# Substitutions in a minibinder against a Lentisphaera transcriptional regulator

The target is a two component transcriptional regulator of the winged helix family, from Lentisphaera.

Target sequence: MRKILLVDDEPTVLKLTTMILERQNFEITSFDSPLKALEATDPNDYDLIISDLVMPKLNGLKFLKEIRNQAPDSKAIIISASADIARLQETDETDTQYLSKPFKFDELVDLINSVLE

Starting binder sequence: MKLKLAKKIKKLLRKAMKITIKIYEKAEKKKDPLSEEILKIIENLWYIFLVILSKAKKIEEEEEENQ

All structures and binding effects described here are computed, and none is measured.

## 1. K57→D

The predicted interface for K57→D is better than that of the parent, meaning the best design so far, here the starting binder. In the binder's second helix, K57 forms salt bridges with target D9 and E10. Aspartate makes no lasting contact, and binder L53 also loses its packing against target E10.

These losses do not explain the gain, though they show that a salt bridge need not be worth keeping. The variant becomes the parent.

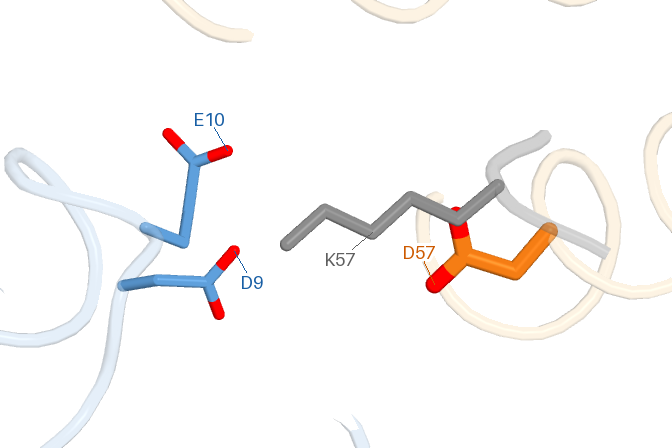
K57→D near target D9 and E10, with the old side chain in gray, the new one in orange and target residues in blue. Here and below, any dashes link polar atoms that lie close in one sampled model; the text counts only contacts that most of the models share.

## 2. I21→V and F49→Y

The binder bearing I21→V and F49→Y is predicted to perform far worse than the parent. In the first helix, I21 rests against target K15, L16 and M19, which valine, one carbon smaller, only grazes. In the second helix, F49 lies on target L16, whereas tyrosine contacts target E10 and V13 and hydrogen bonds to E10.

Both changes withdraw nonpolar surface from target L16, a possible cost, but their effects cannot be separated. Neither is kept.

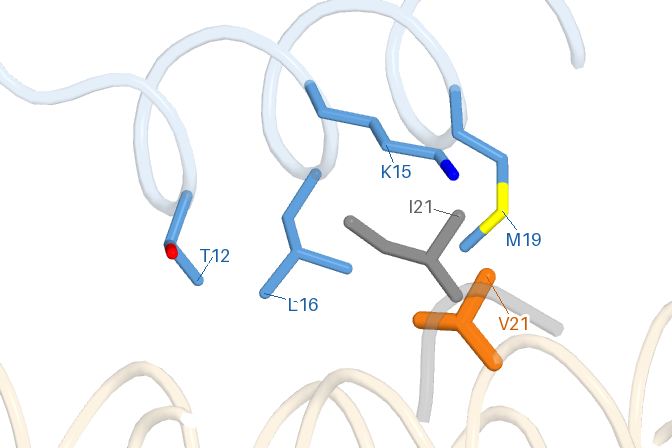
I21→V with target T12, K15, L16 and M19.

## 3. R14→H and I21→W

In the modelled complex, the variant with R14→H and I21→W binds less favorably than the parent. Histidine gives up the first-helix arginine's salt bridge to target E10 and hydrogen bonds to target T12 instead. Tryptophan retains the isoleucine's partners and adds target T12, while binder M17 and K18 lose contact with target V13 and T12, respectively.

The bulky ring may disturb its neighbors, or the lost charge pair may matter. The parent stays.

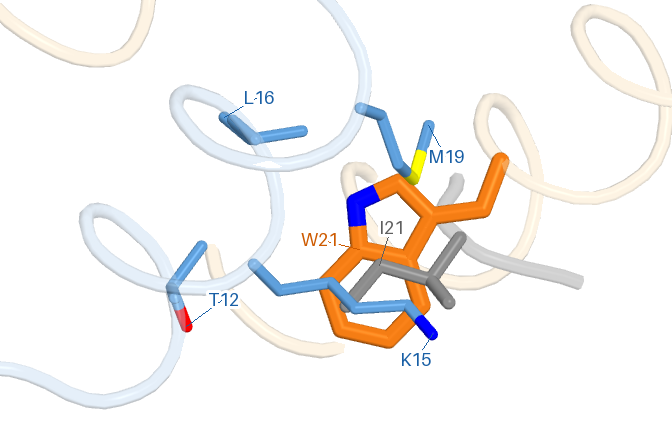
I21→W beside target T12, K15, L16 and M19.

## 4. M17→I and W46→F

Predicted affinity increases with M17→I and W46→F. Binder position 17, in the first helix, keeps target T12 and exchanges V13 for L16. Position 46, in the second, sits among target L16, T17, I20, F103 and F105. Phenylalanine reaches all five, although it cannot make tryptophan's hydrogen bond to T17. Binder L50 also gains target P102.

A smaller ring may fit this largely hydrophobic patch better, and isoleucine is a natural partner for leucine. Credit belongs to the pair, and both are carried forward.

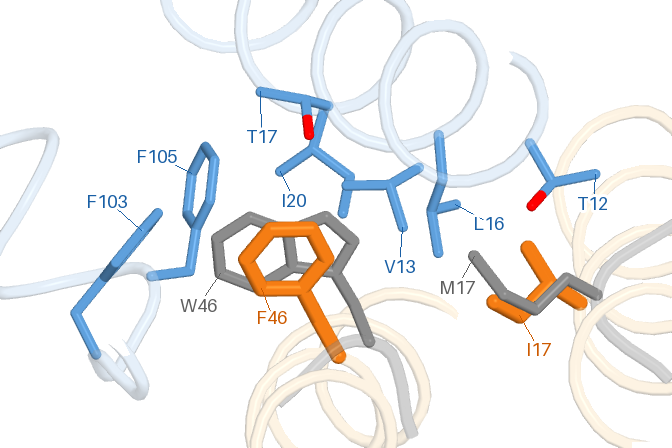
W46→F and M17→I with target T12, V13, L16, T17, I20, F103 and F105.

## 5. L39→M

The computed interface for L39→M is about as good as the parent's. Leucine and methionine at this second-helix position both lie against target R23, whose side chain has a nonpolar stretch below its charged tip. Binder F46 loses contact with target I20, at no evident cost. The parent retains leucine.

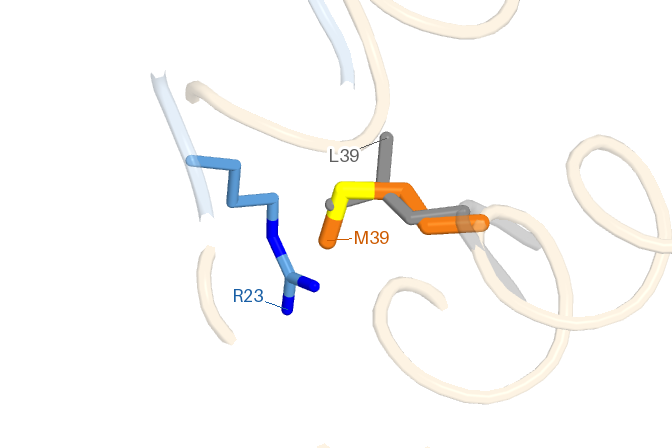
L39→M next to target R23.

## 6. K4→E and L39→M

With K4→E and L39→M, the binder is expected to perform like the parent. Position 4, early in the first helix, has no persistent target contact with either charge, and M39 again meets target R23. Binder E43 is no longer close to the like-charged target D106, without apparent benefit.

Comparison with variant 5 suggests that the charge reversal matters little. Neither substitution is adopted.

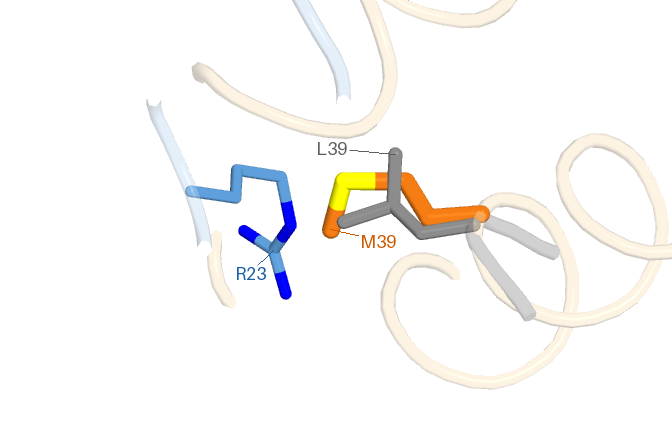
L39→M and target R23.

## 7. Y24→N and F46→A

Modelling has the variant with Y24→N and F46→A binding far less favorably than the parent. In the first helix, Y24 covers target M19, I20 and R23 and hydrogen bonds to R23, and asparagine keeps none of this. Alanine at binder position 46 still touches target L16 and F105 but loses T17, I20 and F103.

Removing two rings probably leaves hydrophobic surface poorly covered, and a new salt bridge from binder E28 to target R23 does not compensate. Each substitution's share is unknown, and both are dropped.

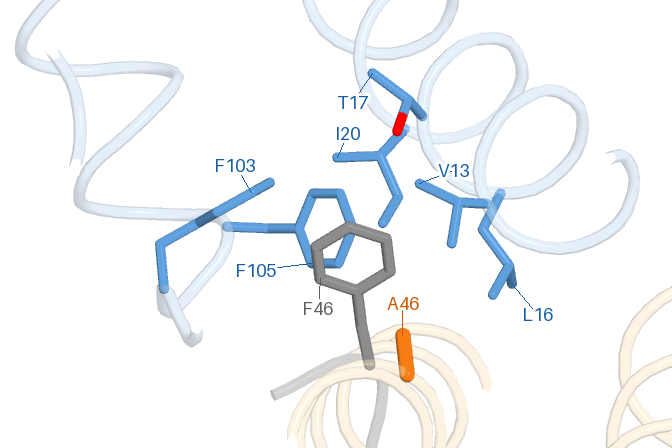
F46→A among target V13, L16, T17, I20, F103 and F105.

## 8. S54→V

The predicted interface for S54→V improves on the parent's. The small, polar serine in the second helix only brushes target P102. Valine settles against A81 and K101 in the target's loops.

Its methyl groups suit an alanine and the aliphatic part of a lysine, so added nonpolar packing is the likely reason. This single substitution enters the parent.

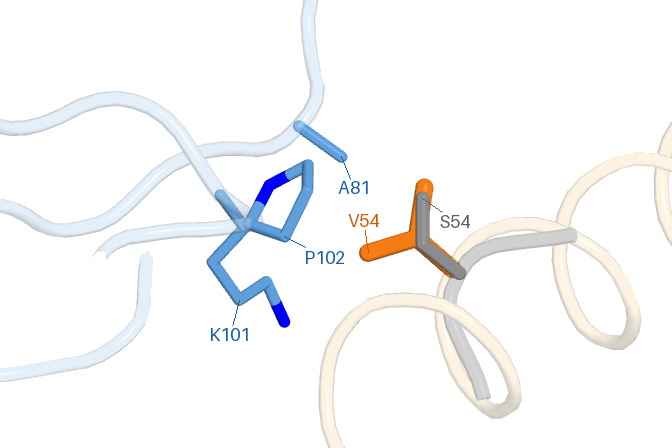
S54→V with target A81, K101 and P102.

## 9. E43→D and F49→Y

The binder carrying E43→D and F49→Y performs like the parent in the predictions. In the second helix, E43 touches target I20 and lies near the negative charge of target D106. The shorter aspartate contacts target K104 and F105, with a salt bridge to the former and a hydrogen bond to the latter's backbone. Binder N44 also bonds to K104.

Meanwhile, binder Y49 leaves target L16 and hydrogen bonds to target E10, and binder R14 loses its salt bridge to that glutamate. Gains in one region may offset losses in the other. Neither change is kept.

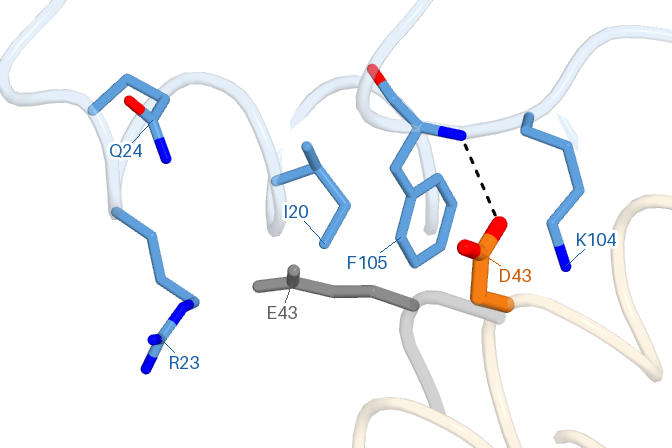
E43→D with target I20, R23, Q24, K104 and F105.

## 10. K31→G

Computed affinity decreases after K31→G. This position lies in the loop between the binder's helices, and neither residue makes sustained contact with the target. Farther away, binder R14 and K18 lose packing against target T12, while R14 gains a hydrogen bond to it and binder E28 pairs with target R23.

Glycine may loosen the loop that positions the helices, but the contacts give no clear cause. Lysine stays.

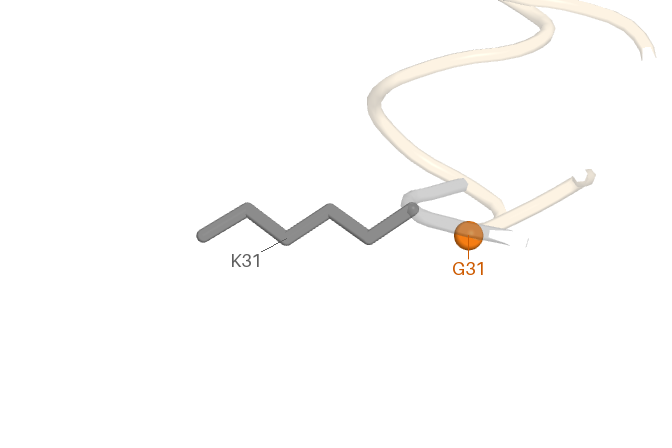
K31→G, with no target residue near enough to be drawn.

## 11. I21→M

The modelled interface for I21→M is far worse than the parent's. Methionine touches the same target residues as isoleucine: K15, L16 and M19. Along the same helix, however, binder R14 and K18 lose packing on target T12, and binder I17 loses target L16.

Hydrophobicity alone is evidently insufficient. The compact, branched isoleucine may seat this helix better than a flexible methionine does, and it remains in the parent.

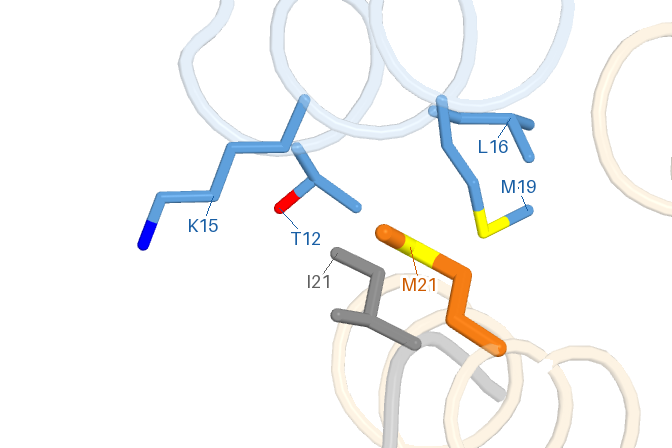
I21→M against target T12, K15, L16 and M19.

## 12. N44→D

The binder bearing N44→D is predicted to match the parent. Neither asparagine nor aspartate at this second-helix position holds a contact with the target, so the added charge has no partner. The substitution is not retained.

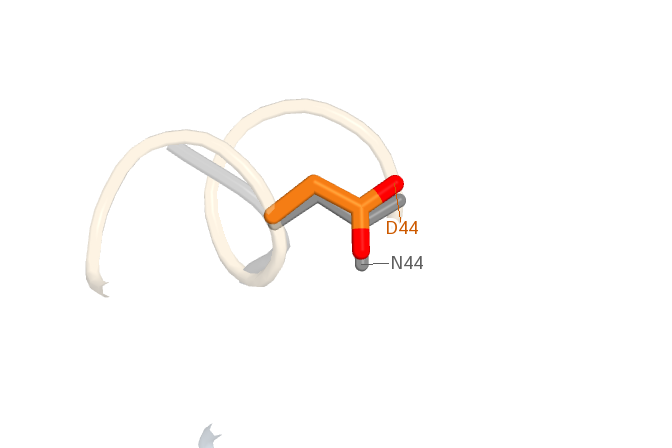
N44→D, with no target residue within drawing range.

## 13. E65→A

In the computed complex, the E65→A variant binds about as favorably as the parent. Position 65 is near the binder's C-terminus and engages the target as neither glutamate nor alanine. The parent is unchanged.

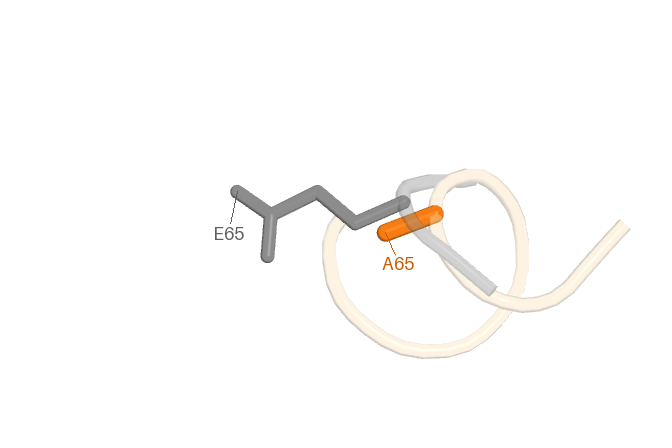
E65→A, with no target residue close enough to show.

## 14. K10→M, E43→D and E65→A

Expected affinity rises with K10→M, E43→D and E65→A. Binder positions 10 and 65 make no regular target contact before or after. D43 repeats the arrangement of variant 9, pairing with target K104 and hydrogen bonding to the backbone of target F105. Binder N44 again bonds to K104, and binder I42 reaches F105. This time binder R14 keeps its salt bridge to target E10.

Aspartate is the most plausible contributor, since E65→A alone is neutral, but no variant separates it from K10→M. All three are carried forward.

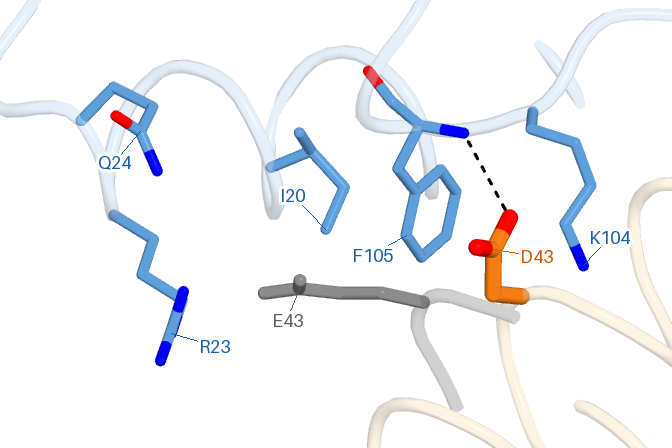
E43→D alongside target I20, R23, Q24, K104 and F105.

## 15. I21→V, F49→Y and D57→R

The predicted interface for I21→V, F49→Y and D57→R is about equal to the parent's. Binder V21 keeps target M19 but loses L16. Binder F49 already lies on target E10 and T12 in this parent, and tyrosine adds a hydrogen bond to E10, while binder R14 loses its bonds to both. Unlike the unpaired aspartate, binder R57 forms salt bridges with target D9 and D52, though it approaches the positive K101.

The first two substitutions fare very poorly in variant 2. Arginine may compensate here, or the changed parent may tolerate them better. None is adopted.

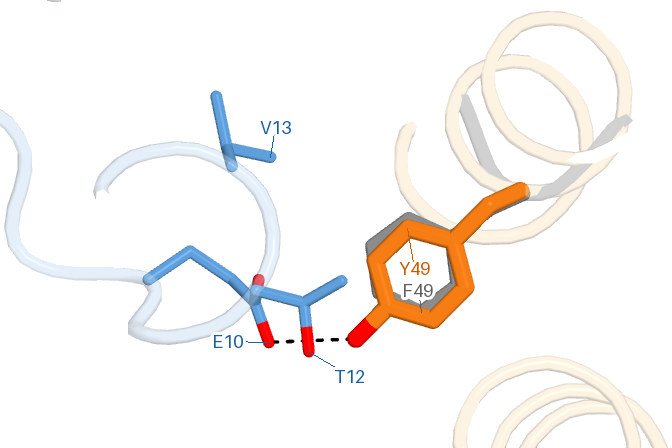
F49→Y with target E10, T12 and V13.

## 16. A27→Q, L39→M and K40→A

A binder with A27→Q, L39→M and K40→A is computed to perform like the parent. Positions 27 and 40, on the first and second helices, stay out of steady contact. M39 now reaches target M19 and F105 as well as R23, yet again brings no advantage, so a wider reach need not help. The parent stands.

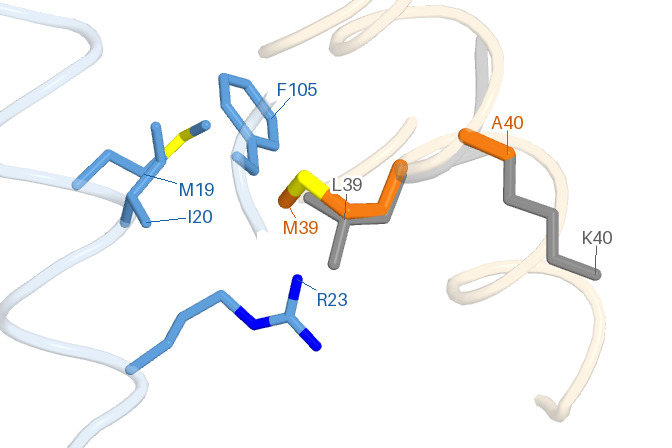
L39→M and K40→A near target M19, I20, R23 and F105.

## 17. L39→R, N44→H and F46→Y

The modelled variant with L39→R, N44→H and F46→Y binds far less favorably than the parent. Binder R39 scarcely meets target R23, which also loses its salt bridge to binder E36. Histidine forfeits binder N44's hydrogen bond to target K104. Binder Y46 gains a hydrogen bond to target T17 but loses V13.

Repulsion between arginines, the lost bond to K104 and the cost of burying a hydroxyl could each contribute. All three are discarded.

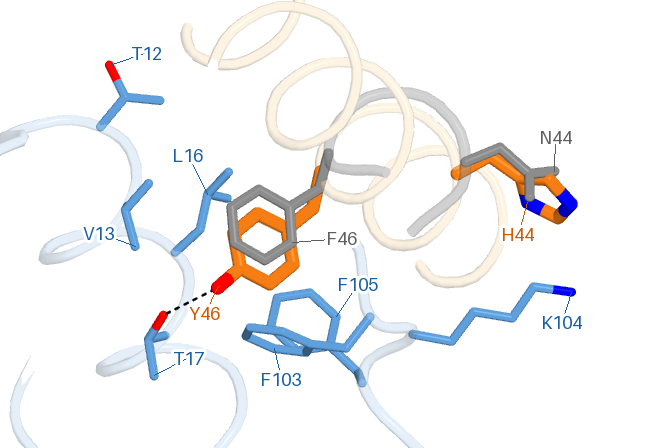
F46→Y and N44→H with target T12, V13, L16, T17, F103, K104 and F105.

## 18. I42→N, D43→E and Y47→D

Predicted affinity falls steeply with I42→N, D43→E and Y47→D, all in the second helix. Binder I42 packs against target M19 and F105, whereas the polar asparagine makes only glancing contacts. Glutamate at 43 loses the salt bridge to target K104 and the backbone bond to F105. Binder Y47 spans target P102, F103 and K104, but aspartate keeps only K104, with a salt bridge.

That charge pair apparently cannot replace the lost packing and hydrogen bonds, although the individual costs are unresolved. The parent is retained.

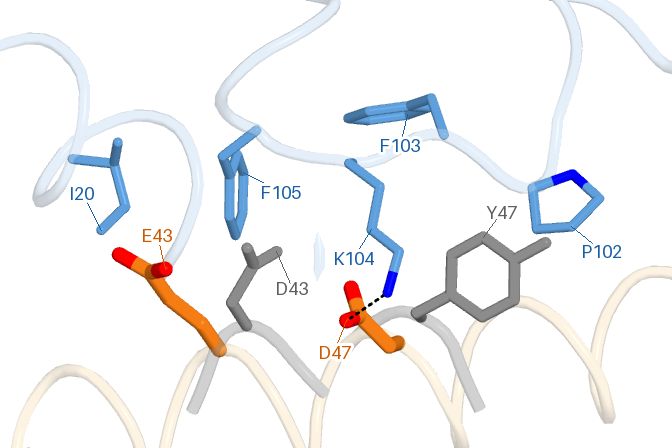
Y47→D and D43→E with target I20, P102, F103, K104 and F105.

## The resulting design

Variant 14 is the best overall, carrying K10→M, M17→I, E43→D, W46→F, S54→V, K57→D and E65→A. It is predicted to bind far better than the starting design, with a confidently modelled interface.

Final binder sequence: MKLKLAKKIMKLLRKAIKITIKIYEKAEKKKDPLSEEILKIIDNLFYIFLVILVKADKIEEEEEANQ

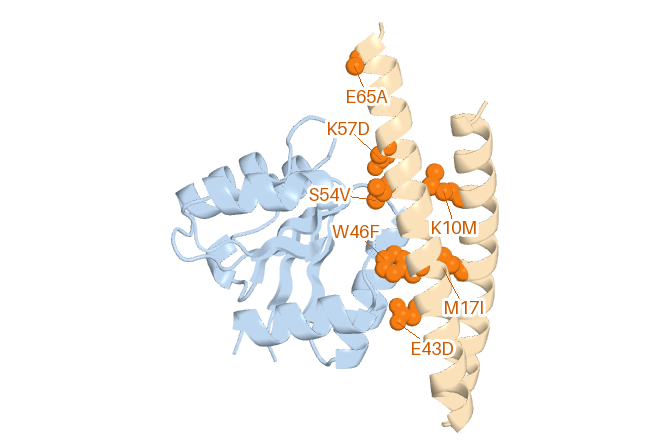
The final complex, with the target in pale blue, the binder in pale orange and side chains that differ from the start as orange spheres.

## What the predictions favor for this target

The predictions favor well-fitted nonpolar side chains over the target's helical face and neighboring loop. Binder I17 and I21 cover target L16, I42 lies on target M19 and F105, and F46 fills the space among target V13, L16, F103 and F105. Along target residues 101 to 104, the binder places the Y47 ring and the aliphatic L50, V51 and V54. Single substitutions support isoleucine over methionine at 21 and valine over serine at 54, while most other preferences rest on combined changes.

Polar groups appear most useful where they have a well-placed partner. Binder D43 and N44 engage target K104, binder R14 meets target E10 and T12, and binder Y24 and E36 hold target R23, with leucine or methionine at 39 alongside.

The predictions argue against methionine at binder position 21 and glycine at loop position 31. Less specifically, they discourage replacing the rings at 24, 46 and 47 with small side chains, making 42 polar, or placing a positive charge at 39. An extra salt bridge or hydrogen bond is not by itself a sign of a better design.